# A minibinder against a DUF3244 domain-containing protein

The target was a DUF3244 domain-containing protein from a Flavobacteriaceae bacterium.

Target sequence: MKKLLLIGFIFFAVISSGFSKSGLTIPVNQTFILGELNAKNYSAEFANVSEFKVLITIQSKTSAQILNELELQPNQKIKLFISKDEIAYFKNDNEQVVKVSLDLNKGVEGMRYIKEK

Starting binder: DRIDRIIDETFSLFDQALDYIDKSEADDAAEVKKEVLAYKHKVTNALNQPGITEDQAKEVRSEVSAMLSQIQ

Co-folded model of the target and the binder:
């Protein structure tokens, strides 16, 4: 019997609840961008309140390297810590509009949408 | 929610470590920051795993605390 060795990482939390709650609607074939102009580290809670997955990519501002890729499944809630040196992208590649509840622990600069293709 | 609280404490540890690194004048500060950010993503992915238990989340918090304390 083999045991899966999970390396000595990991686990932690505590929050401060966000003082900025909003509903985010992402149109078909668009990407919402969070934190492009932001100068502070922040945490964010995302809840996918639609029937379709949302693709999340975390990218370095300076190198453009993709640092993380996640899928936010229907009805899934996740919490991310996003540094001031990172940008978060929320891509809707579905045939329908998707909706994400967004709860930030502080104000975040640089929210916008881009159209893919 | 106890797991939610554990996640936020972990994020606070990363915030403090990254702030410390940003204020550092060490020659290796940029490389250390890159390593901390990579570690942060692994931690975040683990904490968001479906079905995570409180004990598992506490183990992560403990490991993160020990790891990041070395940066001082």
């Amino acid at each position: 019997m083999k045991k899966l060795l999970l390396i000595g990482f990991i686990f932690f939390a505590v929050i401060s609840s966000g003082f900025s709650k909003s509903g985010l609607t992402i149109p078909v074939n668009q990407t919402f961008i969070l934190g492009e102009l932001n100068a502070k580290n922040y945490s964010a809670e995302f809840a996918n309140v639609s029937e379709f997955k949302v693709l999340i990519t975390i990218q370095s501002k300076t190198s453009a390297q993709i640092l993380n890729e996640l899928e936010l499944q229907p009805n899934q809630k996740i919490k991310l810590f996003i540094s001031k040196d990172e940008i978060a992208y929320f891509k809707n590649d579905n045939e329908q509009v998707v909706k994400v509840s967004l709860d930030l622990n502080k104000g975040v600069e640089g929210m916008r949408y881009i159209k893919e293709k | 929610d106890r797991i939610d609280r554990i996640i936020d404490e972990t994020f606070s540890l990363f915030d403090q470590a990254l702030d410390y690194i940003d204020k550092s004048e060490a020659d290796d500060a940029a490389e250390v920051k890159k390593e901390v950010l990579a570690y942060k993503h692994k931690v975040t992915n683990a904490l968001n795993q479906p079905g995570i238990t409180e004990d598992q989340a506490k183990e992560v918090r403990s490991e993160v605390s020990a790891m990041l304390s070395q940066i001082q």

All structures and effects described here were computed, and none was confirmed by experiment.

## The binder's helices and the target's strands

Step 1, H41->Y + V60->I, brought a large predicted loss, with no reliable pose. Binder H41, on helix 2, had rested against target I58, L67 and N68 and hydrogen-bonded to E86, while V60 on helix 3 had no lasting target contact. Tyrosine may have been too bulky for that site, but the two mutations could not be separated. The starting binder remained the parent sequence, the best design so far and the basis for further mutations.

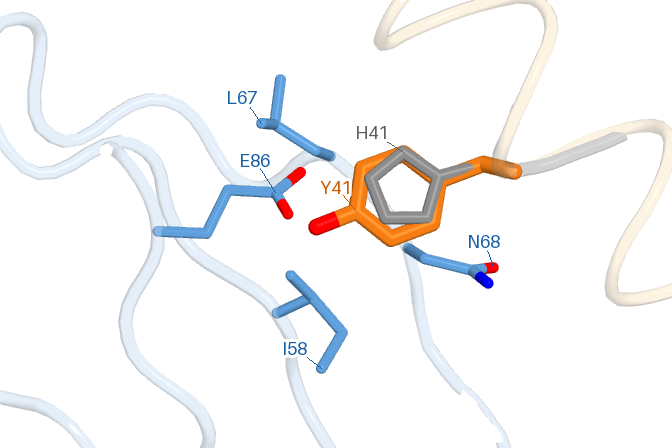
H41->Y overlaid on the earlier pose near target I58, L67, N68 and E86, with the old side chain gray, the new one orange and target residues blue. The close-ups each come from a single predicted structure, whose polar contacts are dashed; the discussion ignores those that don't recur across predictions.

Step 2, D27->E, made no appreciable predicted difference and was not kept. The pose shifted, but neither acidic side chain at this binder loop position held on to the target.

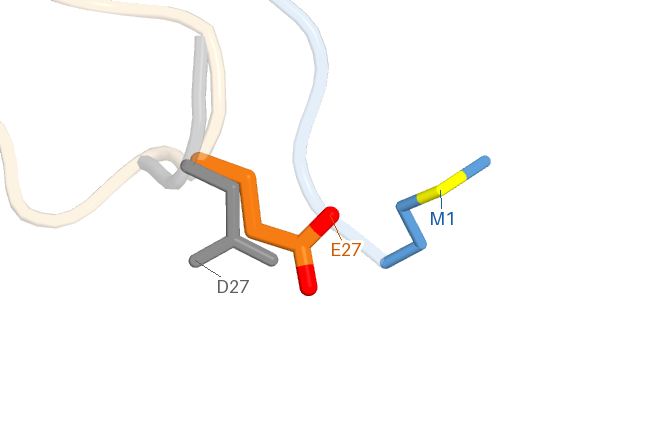
D27->E near target M1, with the old binder overlaid on the new pose.

In step 3, D8->W + A57->M produced a large predicted loss and left the pose uncertain. Binder D8, on helix 1, had formed a salt bridge with target K79, which neutral tryptophan cannot do. That was a plausible cause, although enlarging A57, off the interface on helix 3, might also have disturbed the fold.

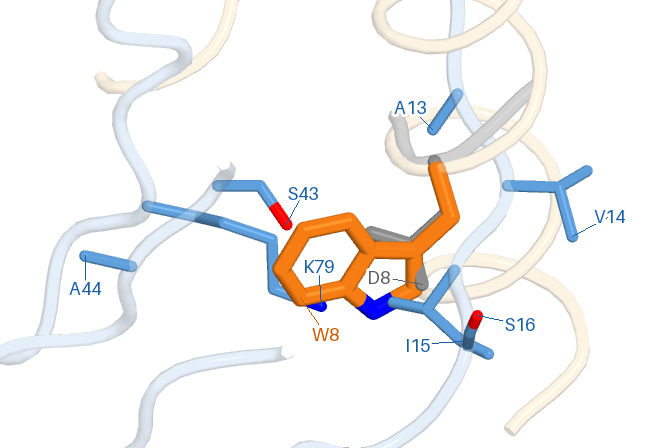
D8->W overlaid on the earlier pose near target A13 to S16, S43, A44 and K79.

Step 4, E59->L, gave a predicted gain and entered the parent sequence. Neither residue at this helix 3 position made steady target contact, so direct contacts did not explain it. The pose shifted, suggesting an indirect effect.

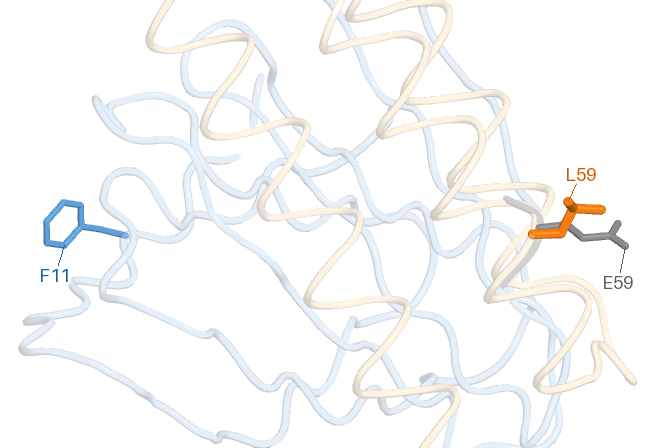
E59->L with the target's F11.

## Around target F81 and the loop beyond it

A large predicted loss followed step 5, F11->D, and no dependable pose emerged. Binder F11, on helix 1, had lain across target K79, L80 and F81. Aspartate might seem a good partner for K79, but it probably sacrificed a broad nonpolar contact and put a charge where shedding water is costly.

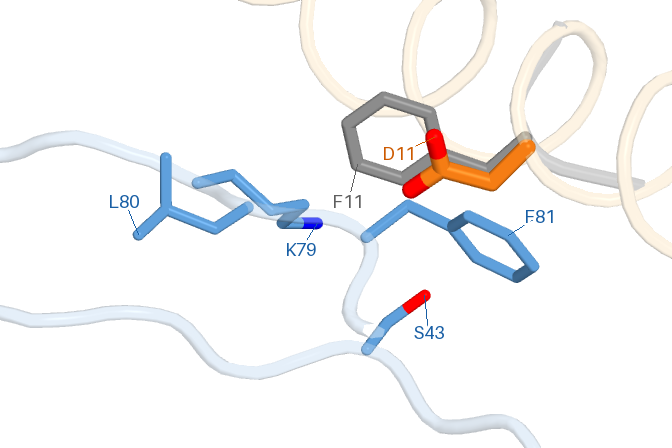
F11->D overlaid on the earlier pose near target S43, K79, L80 and F81.

Step 6, K23->G, left the prediction essentially unchanged and was not adopted. This helix 1 position had no regular target contact before or after, so the lysine appeared dispensable.

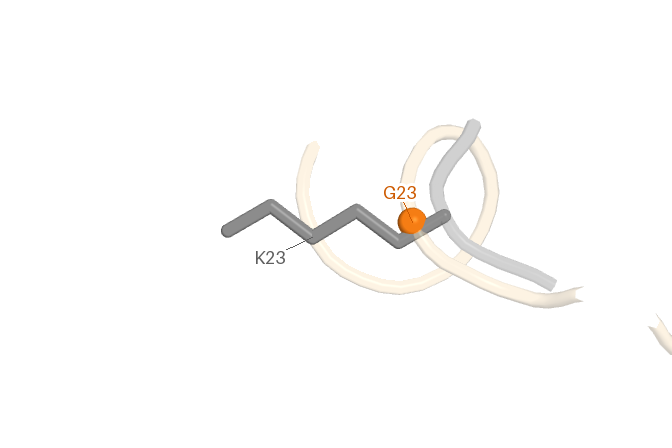
K23->G, with no target residue close enough to draw.

Step 7, L37->K, caused a large predicted loss, and the binder could not be placed reliably. Binder L37, on helix 2, had only grazed target S83 and E86. The nearby acid might have been expected to welcome lysine, so these contacts did not explain the loss. Repulsion from the binder's own K33 and K40 was one possibility.

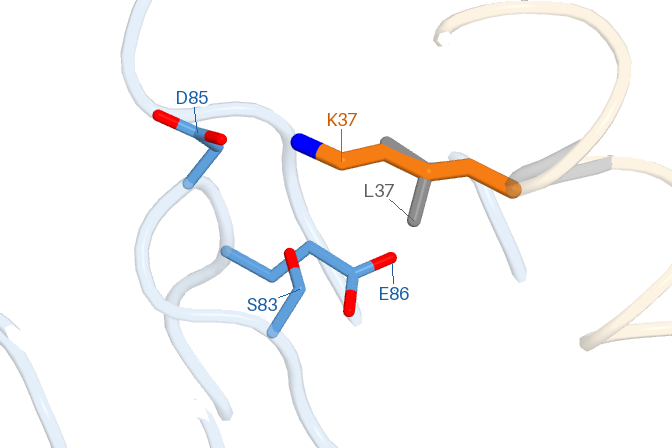
L37->K overlaid on the earlier pose near target S83, D85 and E86.

With L37->N in step 8, the predicted result hardly moved, and leucine stayed. Asparagine brushed the same target residues, S83 and E86. Binder F11 picked up target S43, while binder L18 lost its contact with F81 and binder H41 lost a hydrogen bond that it made to N68 in the parent sequence. Position 37 thus tolerated a neutral polar residue, hinting that lysine's charge or length had been the problem.

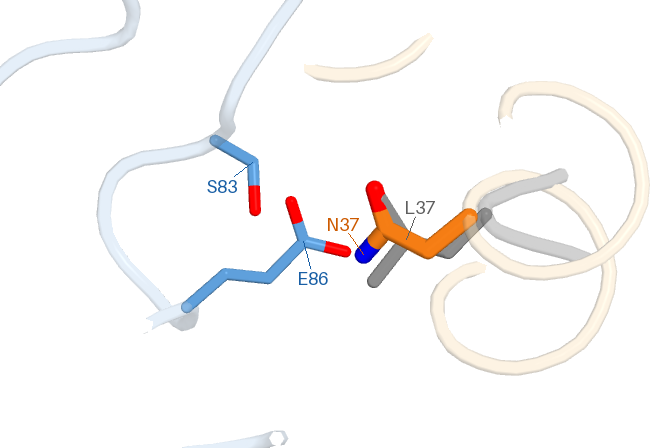
L37->N beside target S83 and E86.

## Where helices 1 and 2 meet the sheet

Step 9, H41->N, yielded a predicted gain and was carried forward. Binder N41 gave up histidine's contact with target I58 and its hydrogen bond to N68, but still sat against L67 and N68 and hydrogen-bonded to E86. Binder F11 also reached target S43. The compact amide may have let the helices settle better while preserving the polar link, though the S43 contact had also appeared in step 8 without any gain.

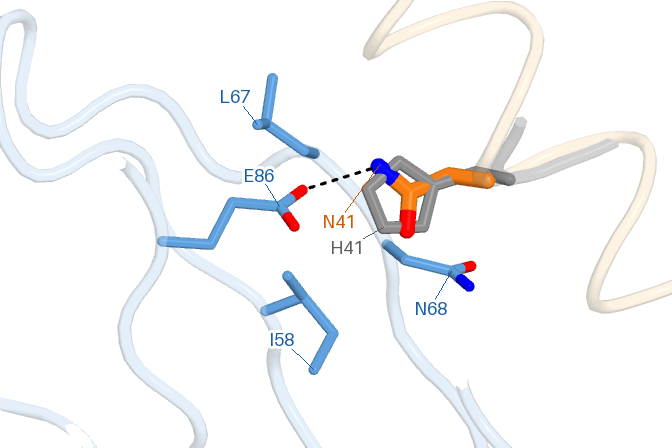
H41->N among target I58, L67, N68 and E86.

Y39->F, in step 10, was neutral in the prediction and was set aside. Neither ring at this helix 2 position engaged the target, and the hydroxyl seemed to matter little.

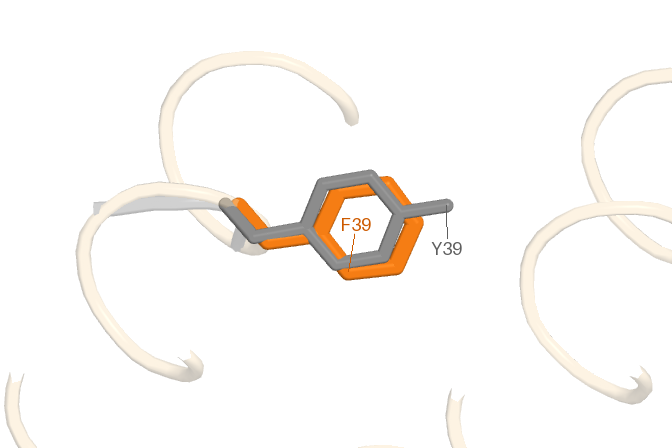
Y39->F, with no target residue within drawing range.

Step 11, D15->I, led to a large predicted loss, with no trustworthy pose. Binder D15, on helix 1, had hydrogen-bonded to the target's N41 while leaning on F81. Isoleucine could in principle lie against that ring, but its side chain cannot hydrogen-bond, suggesting that the polar role mattered here.

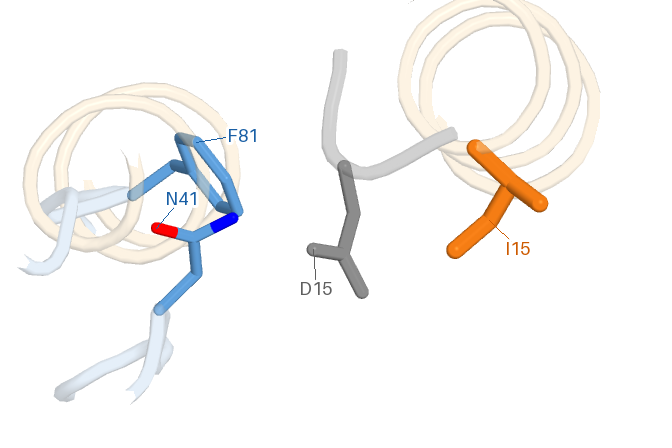
D15->I overlaid on the earlier pose near target N41 and F81.

Step 12, K23->G + T44->I, delivered a predicted gain, and both mutations joined the parent sequence. On helix 2, binder T44 had touched target L80, whereas I44 reached both L80 and F81. Replacing a hydroxyl with a larger nonpolar group suited these hydrophobic neighbors. G23 still had no steady target contact, and K23->G alone had been neutral in an earlier parent sequence, so T44->I was the likelier source of the gain.

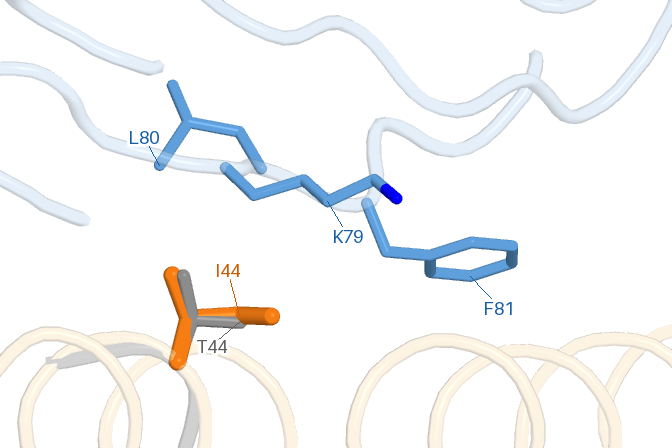
T44->I against target K79, L80 and F81.

Step 13, N48->M, resulted in a large predicted loss and an unresolved pose. Binder N48, on helix 2, had rested on target I78 and hydrogen-bonded to the backbone of K79. Methionine offers nonpolar surface but cannot replace an amide's bond to a strand backbone, which probably helped anchor the helix.

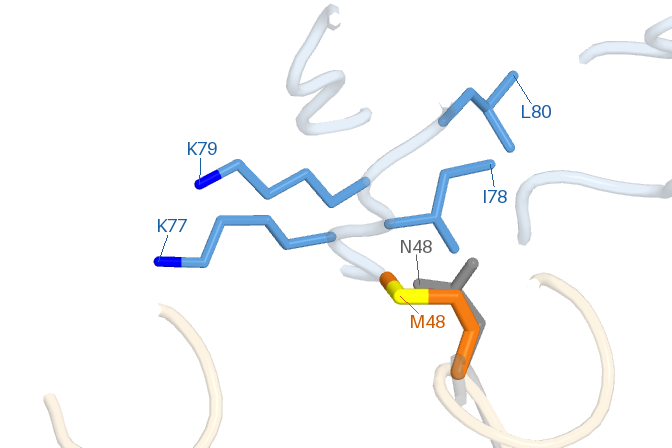
N48->M overlaid on the earlier pose near target K77, I78, K79 and L80.

## Helix 2 and the supporting scaffold

In step 14, D28->N + N41->H amounted to no clear predicted change, and neither was retained. Binder loop position 28 stayed clear of the target. Restored H41 regained its contact with target I58 and its hydrogen bond to N68, but the pose shifted and binder L18 lost F81. Asparagine's advantage at binder position 41 may therefore have depended on context, or D28->N may have offset its removal.

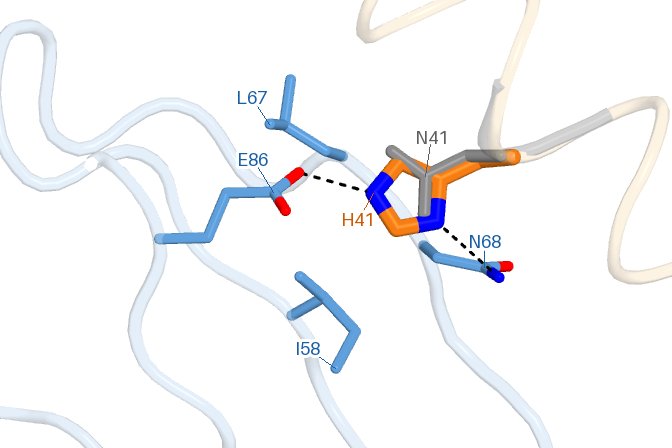
N41->H among target I58, L67, N68 and E86.

A46->I, in step 15, incurred a large predicted loss and gave no credible pose. Binder A46, on helix 2, had no persistent target contact, so the interface offered no explanation. Bulky, branched isoleucine favors helices less than alanine and might have strained the binder's fold.

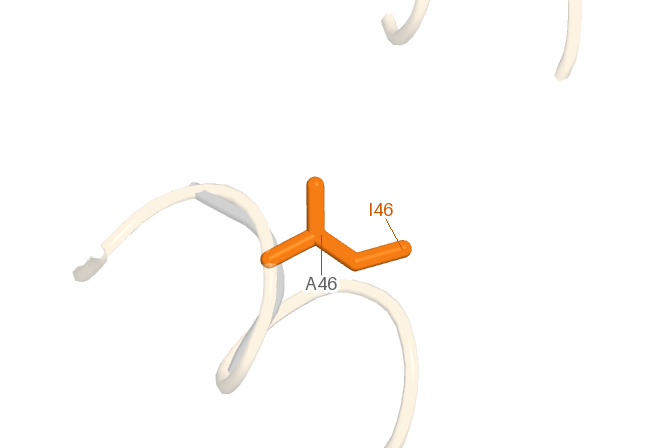
A46->I overlaid on the earlier pose, with no target residue near enough to draw.

Step 16, R2->E + N41->H, registered a large predicted loss, with the binder's placement uncertain. Binder N41 had touched target L67 and N68 and bonded to E86, while R2 on helix 1 had no stable target contact. Histidine had been tolerated in step 14, which cast suspicion on the charge reversal or on the combination, but R2->E was never tested alone.

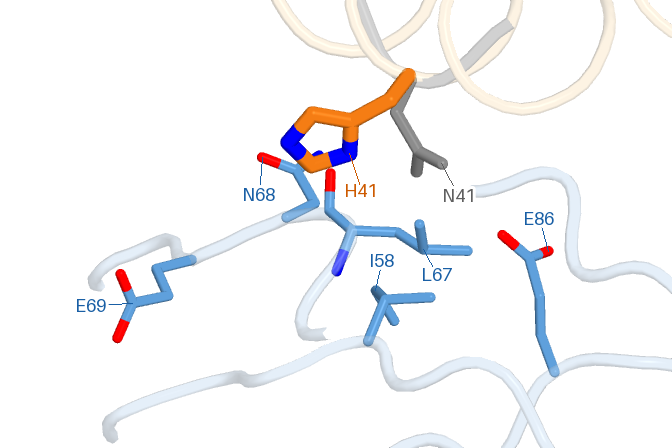
N41->H overlaid on the earlier pose near target I58, L67, N68, E69 and E86.

Step 17, F14->M + L37->A, showed a large predicted loss. On helix 1, binder M14 still touched target F81 as F14 had, but A37 lost leucine's faint contact with S83 and E86. The pose shifted, and binder N41 no longer hydrogen-bonded to E86. Losing the aromatic ring, shrinking position 37, or both could have loosened the fit.

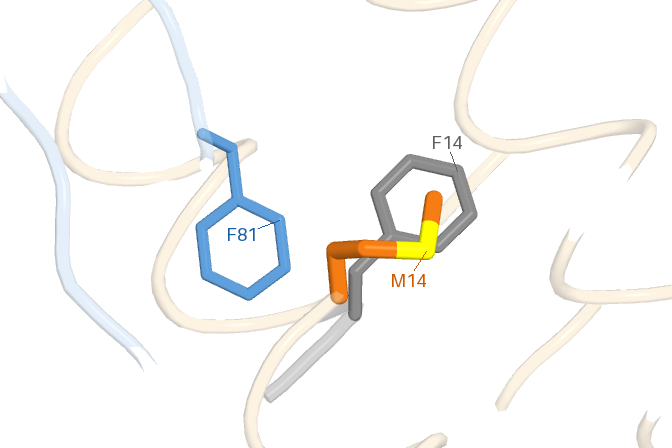
F14->M beside target F81, with the old binder overlaid on the new pose.

## The whole interface

The best design came from step 12 and carried K23->G + H41->N + T44->I + E59->L. It showed a large predicted gain over the start, with a confidently modelled interface.

Final binder: DRIDRIIDETFSLFDQALDYIDGSEADDAAEVKKEVLAYKNKVINALNQPGITEDQAKLVRSEVSAMLSQIQ

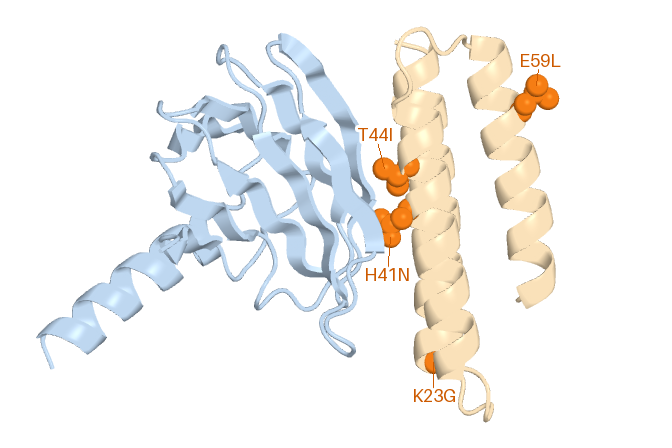
The final complex, with the target pale blue, the binder pale orange and side chains differing from the start as orange spheres.

The predictions favored a nonpolar center over target L80 and F81, with binder F11 and I44 touching both and F14 and L18 adding to the cover of F81. Around it they favored compact hydrogen-bonding side chains: binder D15 for target N41, binder N48 for the K79 backbone, and binder N41 for E86, where histidine was also workable.

Other contacts persisted without being tested individually. Binder D4 and D8 paired with target K79, D22 with K84, K33 with D85, and K40 with E86. Binder K40 also hydrogen-bonded to the F81 backbone, and N45 to N68.

The predictions argued against aspartate at binder position 11, nonpolar replacements at 15 and 48, lysine at 37 and isoleucine at 46. Tyrosine at 41, tryptophan at 8, glutamate at 2, methionine at 14 and alanine at 37 were suspect only as members of pairs. Added hydrophobicity at the interface was favored where it extended an existing nonpolar contact without costing a hydrogen bond to the target.